# Design review: an antibody Fv against a VPA1267 family protein

The target, a VPA1267 family protein from Pseudomonadota: MANGRQLSRENFETFLVWMASKSDQDFQSLESRGVLSRTKVSRECGFSKSSLDQNPHIKKALRTLESELRDRGVLPSLVKRS

The starting Fv: VH: EVQLQQSGAELVRPGASVKLSCTASGFDDDDADMHWVKQRPEQGLEWIGRIILFYDIIRYAPKFQDKATITADTSSNTAYLQLSSLTSEDTAVYYCTRSPLTPNPRFQYWGQGTTLTVSS VL: DIQMTQTTSSLSASLGDRVTISCRASQDIKTLLNWYQQKPDGTVKLLIYYTSRLYSGVPSRFSGSGSGTDYSLTISNLEQEDIATYFCQQSRIFPATFGGGTKVEIK

In the starting model, the Fv lay across a mostly helical site. Heavy CDR-H2 covered target F12 and its neighbours R9 and H57, while aspartates in CDR-H1 paired with target K60. CDR-H3 reached target M19, L65 and E68, and the light chain met target D71 and R72.

All structures and binding outcomes here came from computational prediction, and none was measured. Numbering is sequential along each chain and follows no antibody scheme. Binder residues are marked heavy or light, and each candidate was compared with the reference, the best design at that point.

## 1. Heavy I57F

Heavy I57, in CDR-H2, rested against target R9, F12 and E13. For I57F, the predicted binding verdict was unfavorable, and the reference stood. The phenylalanine kept those neighbours and added target L16, while heavy R106 lost its packing against target E68. The ring may have fitted this helix face less well than the compact isoleucine, despite reaching further.

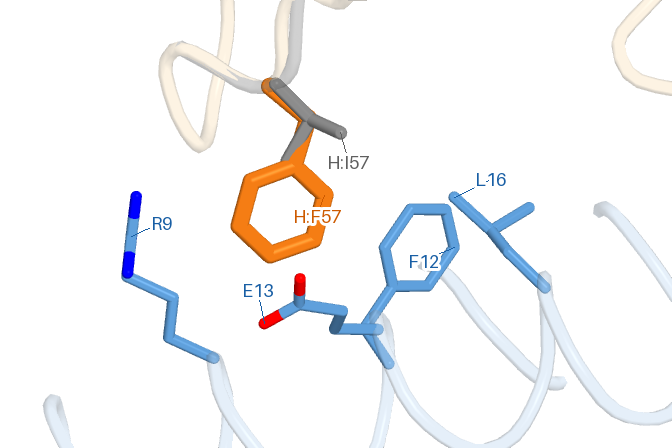
Heavy I57F beside target R9, F12, E13 and L16, with the old side chain gray, the new one orange and target residues blue. Here and below, any dashes link polar atoms that lie close in one sampled model; some don't hold up in repeat predictions, and the text doesn't count them.

## 2. Heavy Y55Q/D56W and light Y50W

Heavy Y55 lay against target S8, R9, F12 and H57, and both it and heavy D56 made backbone hydrogen bonds to target R9. Light Y50, in CDR-L2, leaned on target R72. The combination was evaluated for its effect on binding, and the computed call was strongly unfavorable, so it was dropped. The Fv could no longer be placed reliably. Losing the heavy Y55 ring was a plausible cause, but the mutations were not separated.

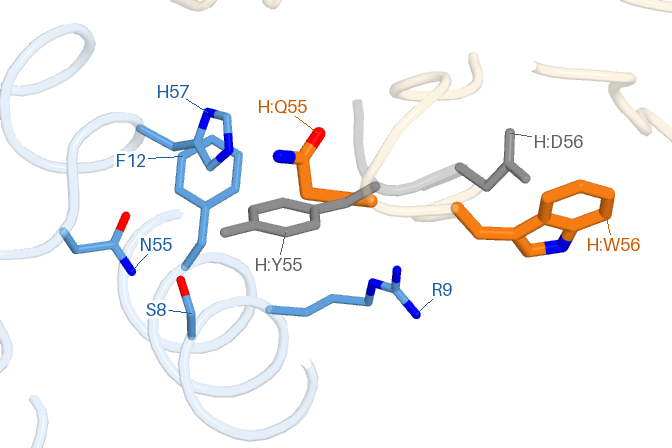
Heavy Y55Q/D56W with target S8, R9, F12, N55 and H57.

## 3. Heavy D29S

Heavy D29, in CDR-H1, formed a salt bridge with target K60. Predicted binding was essentially unchanged by D29S, and the aspartate stayed. The serine only grazed target H57, and heavy D30 came to rest against target K60. Heavy D31 lost its hydrogen bond to target H57, and heavy R106 its packing on target E68. The neighbouring aspartates probably compensated for the missing charge.

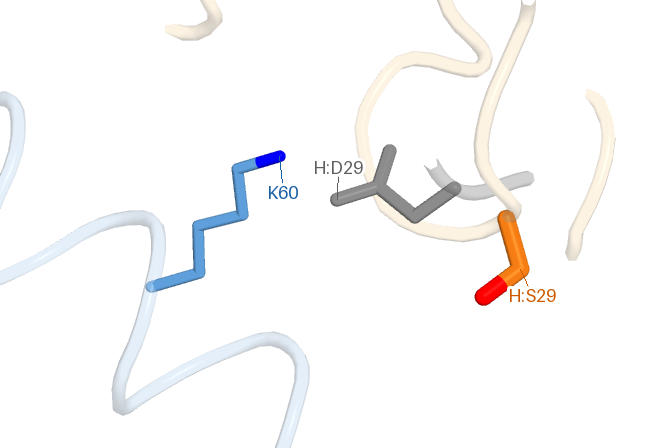
Heavy D29S with target K60.

## 4. Heavy R106Q

Heavy R106, in CDR-H3, lay along target E68 and formed a salt bridge with it. For R106Q, the modelled binding verdict was neutral, and the mutation was not kept. The glutamine hydrogen-bonded to the same glutamate, and light Y49 gained contact with target D71. A neutral hydrogen-bond donor apparently served about as well as a positive charge here.

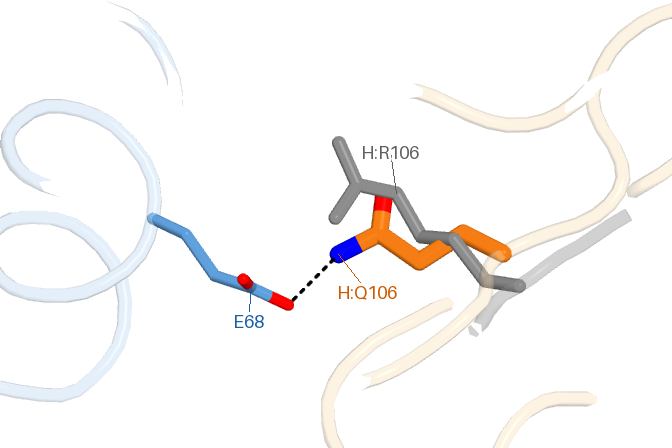
Heavy R106Q with target E68.

## 5. Heavy D31R

Heavy D31, in CDR-H1, hydrogen-bonded to target H57 and sat against target K60 in a salt bridge. When D31R was evaluated, the call on predicted binding was unfavorable, and the reference held. The arginine found no stable partner, although heavy Y55 gained a hydrogen bond to target H57. Reversing the charge likely replaced attraction to the target lysine with repulsion.

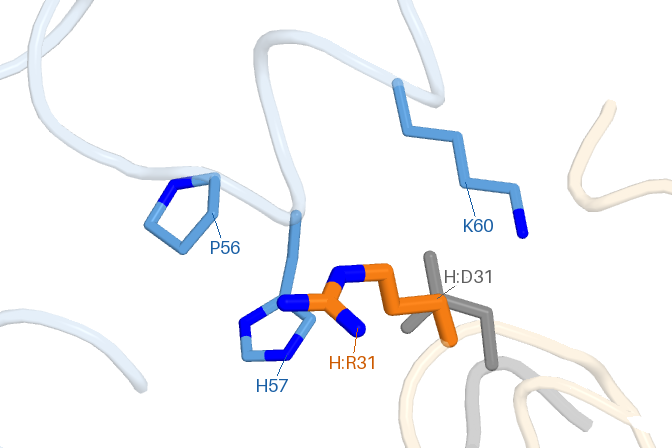
Heavy D31R with target P56, H57 and K60.

## 6. Heavy I57K

Lysine replaced the heavy isoleucine that touched target R9, F12 and E13. The predicted change in binding was a large decrease, and I57K was discarded. No dependable bound arrangement emerged, so new contacts could not be read. A charge beside target F12 and R9 was probably costly, even with target E13 nearby. Together with I57F, this suggested a preference for a medium-sized aliphatic side chain.

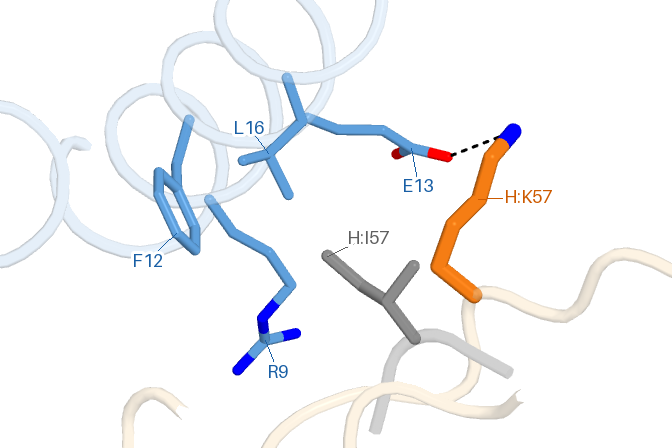
Heavy I57K with target R9, F12, E13 and L16.

## 7. Heavy D29Q/D31W/F54Q

Heavy D29 and D31 both paired with target K60, and the latter also bonded to target H57. Heavy F54, in CDR-H2, pressed against target F12 and H57. For this combination, the predicted binding verdict was strongly unfavorable, and nothing was carried forward. The position of the Fv became uncertain. The mutations removed both charge pairing and aromatic cover, and either loss, or the bulky tryptophan, could have been responsible.

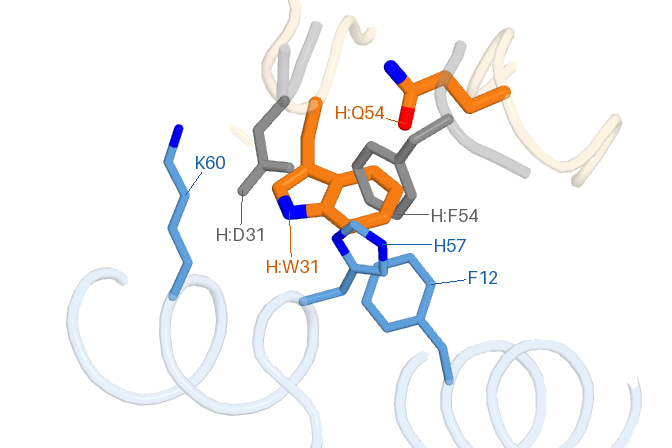
Heavy D31W/F54Q with target F12, H57 and K60.

## 8. Heavy P100L

Heavy P100, in CDR-H3, only brushed target T64 and E68. P100L was assessed for its effect on binding, and the computed call was neutral, leaving proline in place. The leucine settled against target T64, while heavy R106 stopped packing against target E68. The gain and loss may have cancelled, or neither may have mattered much.

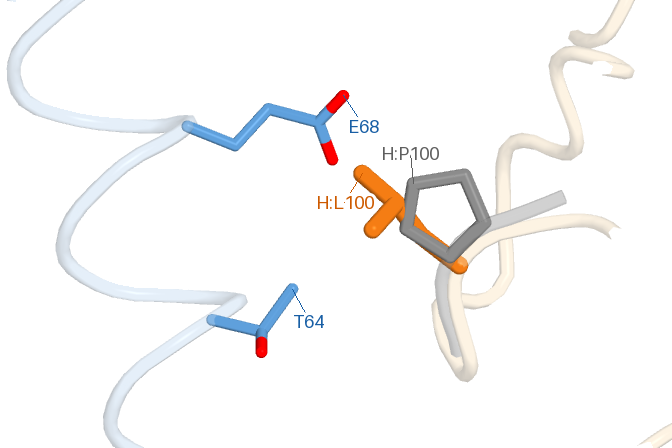
Heavy P100L with target T64 and E68.

## 9. Light R92Q

Light R92, in CDR-L3, had no lasting contact with the target. The predicted change in binding for R92Q was negligible, and the reference remained. The glutamine also stayed clear of the target. Elsewhere, light L32 gained packing with target R72, and heavy R106 lost it with target E68. The position was probably too remote for its charge to matter.

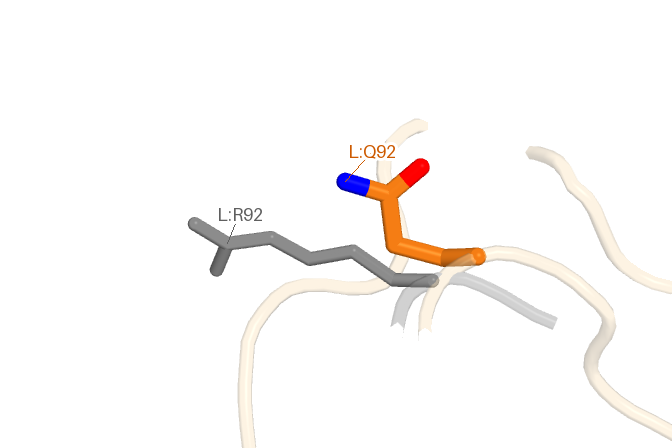
Light R92Q, with no target residue near enough to be drawn.

## 10. Heavy T102R

Heavy T102, in CDR-H3, sat against target E68. For T102R, the modelled binding verdict was strongly unfavorable, and threonine was retained. The prediction gave no trustworthy placement of the Fv. Although arginine can pair with glutamate, its long side chain may not have fitted where a short, branched one had met the target helix.

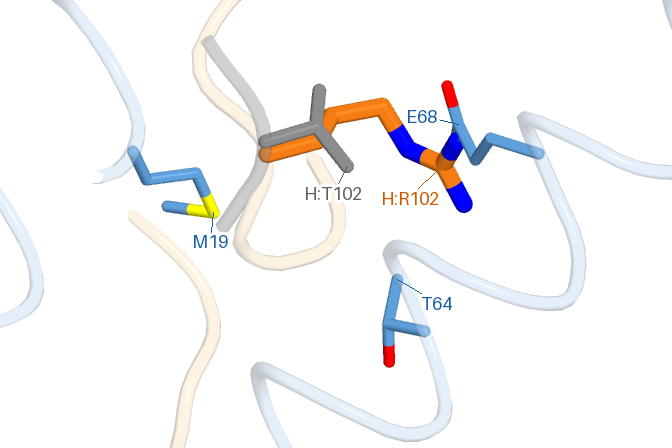
Heavy T102R, laid onto the earlier design's pose, with target M19, T64 and E68.

## 11. Heavy L101I

Heavy L101, in CDR-H3, made only glancing contact with target F12, M19 and A61. When L101I was evaluated, the call on predicted binding was favorable, and this candidate became the reference. The isoleucine packed against target F12. Light Y50 shifted from target R72 to target E68, where it packed and hydrogen-bonded, and light L32 took up contact with target R72. Moving the branch point closer to the backbone may have presented the same nonpolar bulk better to the target ring and adjusted how the loop sat.

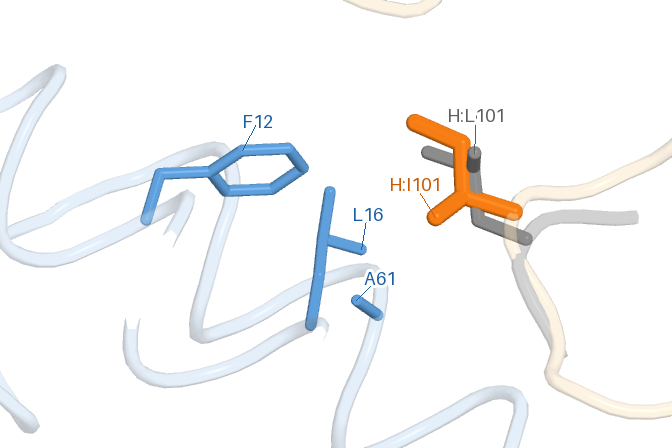
Heavy L101I with target F12, L16 and A61.

## 12. Heavy Y55L

Heavy Y55 spanned target S8, R9, F12 and H57, with a backbone hydrogen bond to target R9. Predicted binding fell sharply with Y55L, which was not kept. The leucine preserved the backbone bond and the packing against target R9 and F12, but no longer reached target S8 or H57. Hydrophobicity alone seemed insufficient, and the broad, flat tyrosine was probably needed to bridge these parts of the target.

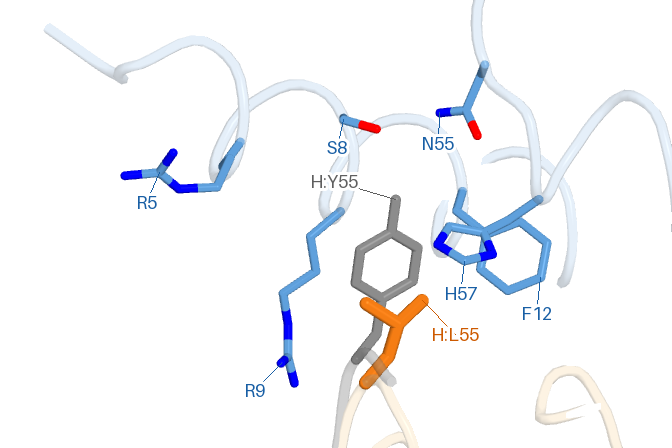
Heavy Y55L with target R5, S8, R9, F12, N55 and H57.

## 13. Heavy T102K

In the current reference, heavy T102 both touched and hydrogen-bonded to target E68. For T102K, the predicted binding verdict was strongly unfavorable, and the reference stood. The lysine did form a salt bridge with target E68, but the threonine's packing was gone. Light Y50 gained packing and a hydrogen bond with target R72, which light L32 no longer touched. As with T102R, a long cationic side chain appeared to be a poor substitute for a small one that fitted closely.

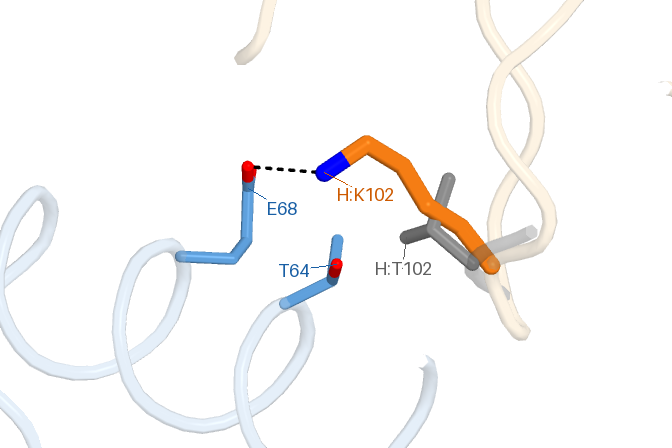
Heavy T102K with target T64 and E68.

## 14. Heavy I52T

Heavy I52, in CDR-H2, lay against target F12. I52T was examined for its effect on binding, and the computed call was neutral, so isoleucine stayed. The threonine kept the same contact. Both side chains branch next to the backbone, and the threonine's methyl group probably supplied enough nonpolar surface.

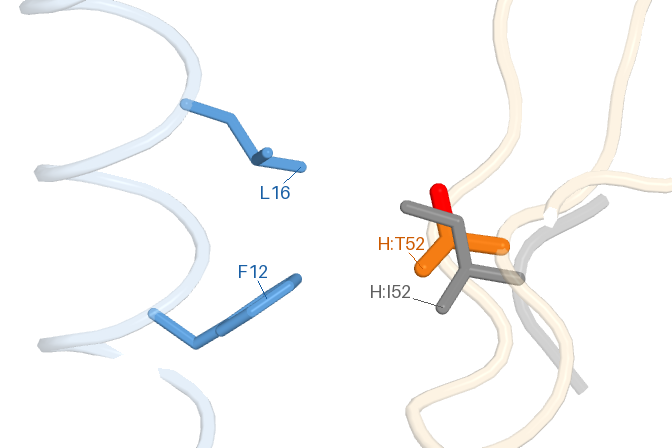
Heavy I52T with target F12 and L16.

## 15. Heavy D30T

Heavy D30, in CDR-H1, had no consistent partner on the target. Predicted binding showed no real change with D30T, and the mutation was left out. The threonine rested on target H57, while heavy D31 lost its hydrogen bond to that histidine. This looked like an even exchange between neighbouring positions.

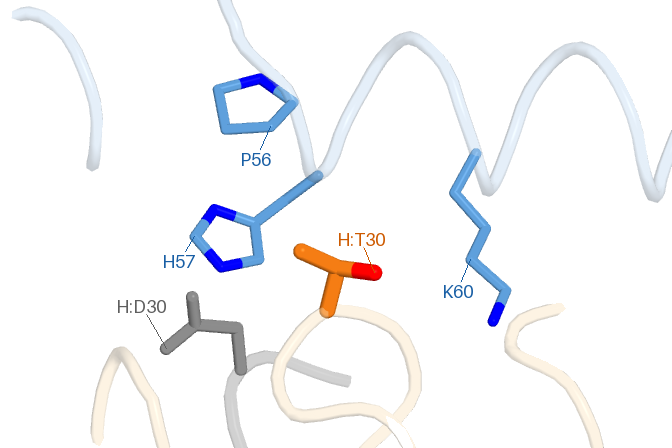
Heavy D30T with target P56, H57 and K60.

## 16. Heavy D33F

Heavy D33, also in CDR-H1, made no sustained contact with the target. For D33F, the modelled binding verdict was favorable, and it joined heavy L101I in the reference. The phenylalanine only skimmed target L16, and light Y50 regained its packing against target R72. So light a direct contact hardly explained the result. Removing a charge near the target's nonpolar patch may have helped, as may better support for the adjacent loops.

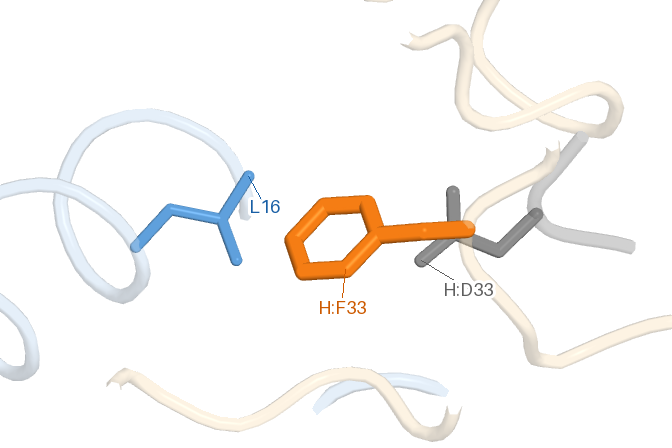
Heavy D33F with target L16.

## 17. Heavy F33M/N104H and light L32F

Heavy F33 skimmed target L16, and heavy N104, in CDR-H3, brushed target E68 and R72. Light L32, in CDR-L1, lay against target R72. The predicted change in binding was an increase, and the candidate became the reference with all three mutations.

Heavy M33 had no stable target contact, heavy H104 grazed target R72, and light F32 maintained the packing on that arginine. Heavy T102 lost its hydrogen bond to target E68. An aromatic ring can interact favorably with an arginine's flat, charged group, which might have helped at light F32. The contacts did not settle the cause, however, and no mutation could be credited alone.

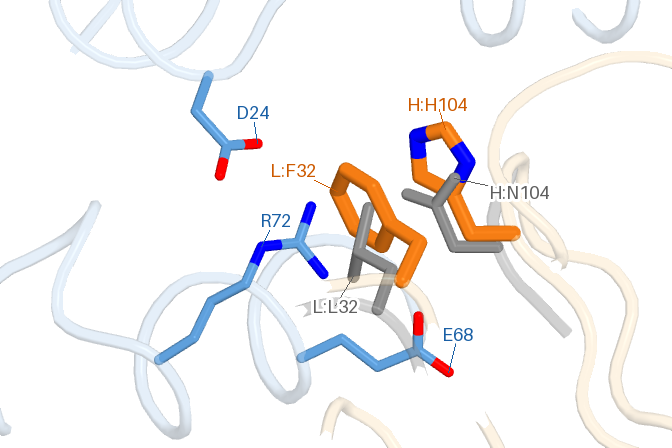
Light L32F and heavy N104H with target D24, E68 and R72.

## The final design and the target's preferences

Candidate 17 was the best overall, with predicted binding far better than that of the starting Fv and a confidently modelled interface. It differed from the start by heavy D33M/L101I/N104H and light L32F.

The final Fv: VH: EVQLQQSGAELVRPGASVKLSCTASGFDDDDAMMHWVKQRPEQGLEWIGRIILFYDIIRYAPKFQDKATITADTSSNTAYLQLSSLTSEDTAVYYCTRSPITPHPRFQYWGQGTTLTVSS VL: DIQMTQTTSSLSASLGDRVTISCRASQDIKTFLNWYQQKPDGTVKLLIYYTSRLYSGVPSRFSGSGSGTDYSLTISNLEQEDIATYFCQQSRIFPATFGGGTKVEIK

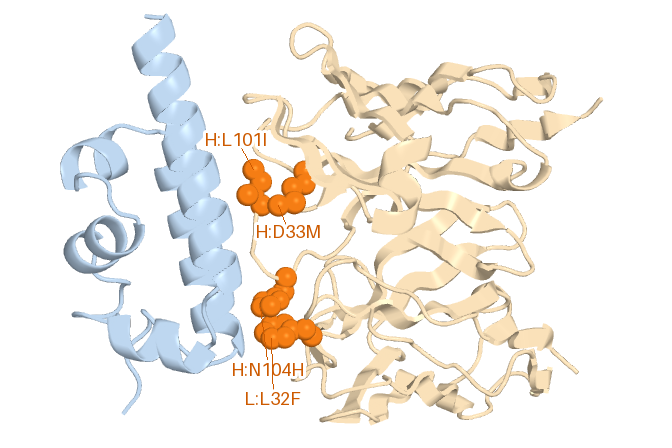
The whole final complex, with the target pale blue, the binder pale orange and the side chains that differ from the start as orange spheres.

The predictions favored a closely fitted, largely nonpolar cover over target F12, supplied by heavy I52, F54, Y55, I57 and I101. Tyrosine was strongly preferred to leucine at heavy 55, and in the final model it also reached target R5 and hydrogen-bonded to target N55. Isoleucine did better than phenylalanine or lysine at heavy 57, and better than leucine at heavy 101. Heavy 52 tolerated threonine. Heavy F54 was changed only in combination, and heavy P103, against target M19 and L65, was never varied, so their individual contributions remained open.

Around that core, the predictions favored aspartate at heavy 31, facing target H57 and K60, and a small residue such as threonine at heavy 102, against target E68. They also favored a nonpolar residue over aspartate at heavy 33, despite little direct contact. The best design placed the aromatic light F32 and Y50 against target R72, with light R53 bonded to the backbone of target D71. Heavy 29, 30, 100 and 106 and light 92 each accepted the single substitution tried on its own.

The changes to avoid, on these predictions, were loss of the ring at heavy 55, extra bulk at heavy 57, and long positive side chains at heavy 31, 57 or 102. At heavy 102, that held even when a salt bridge formed.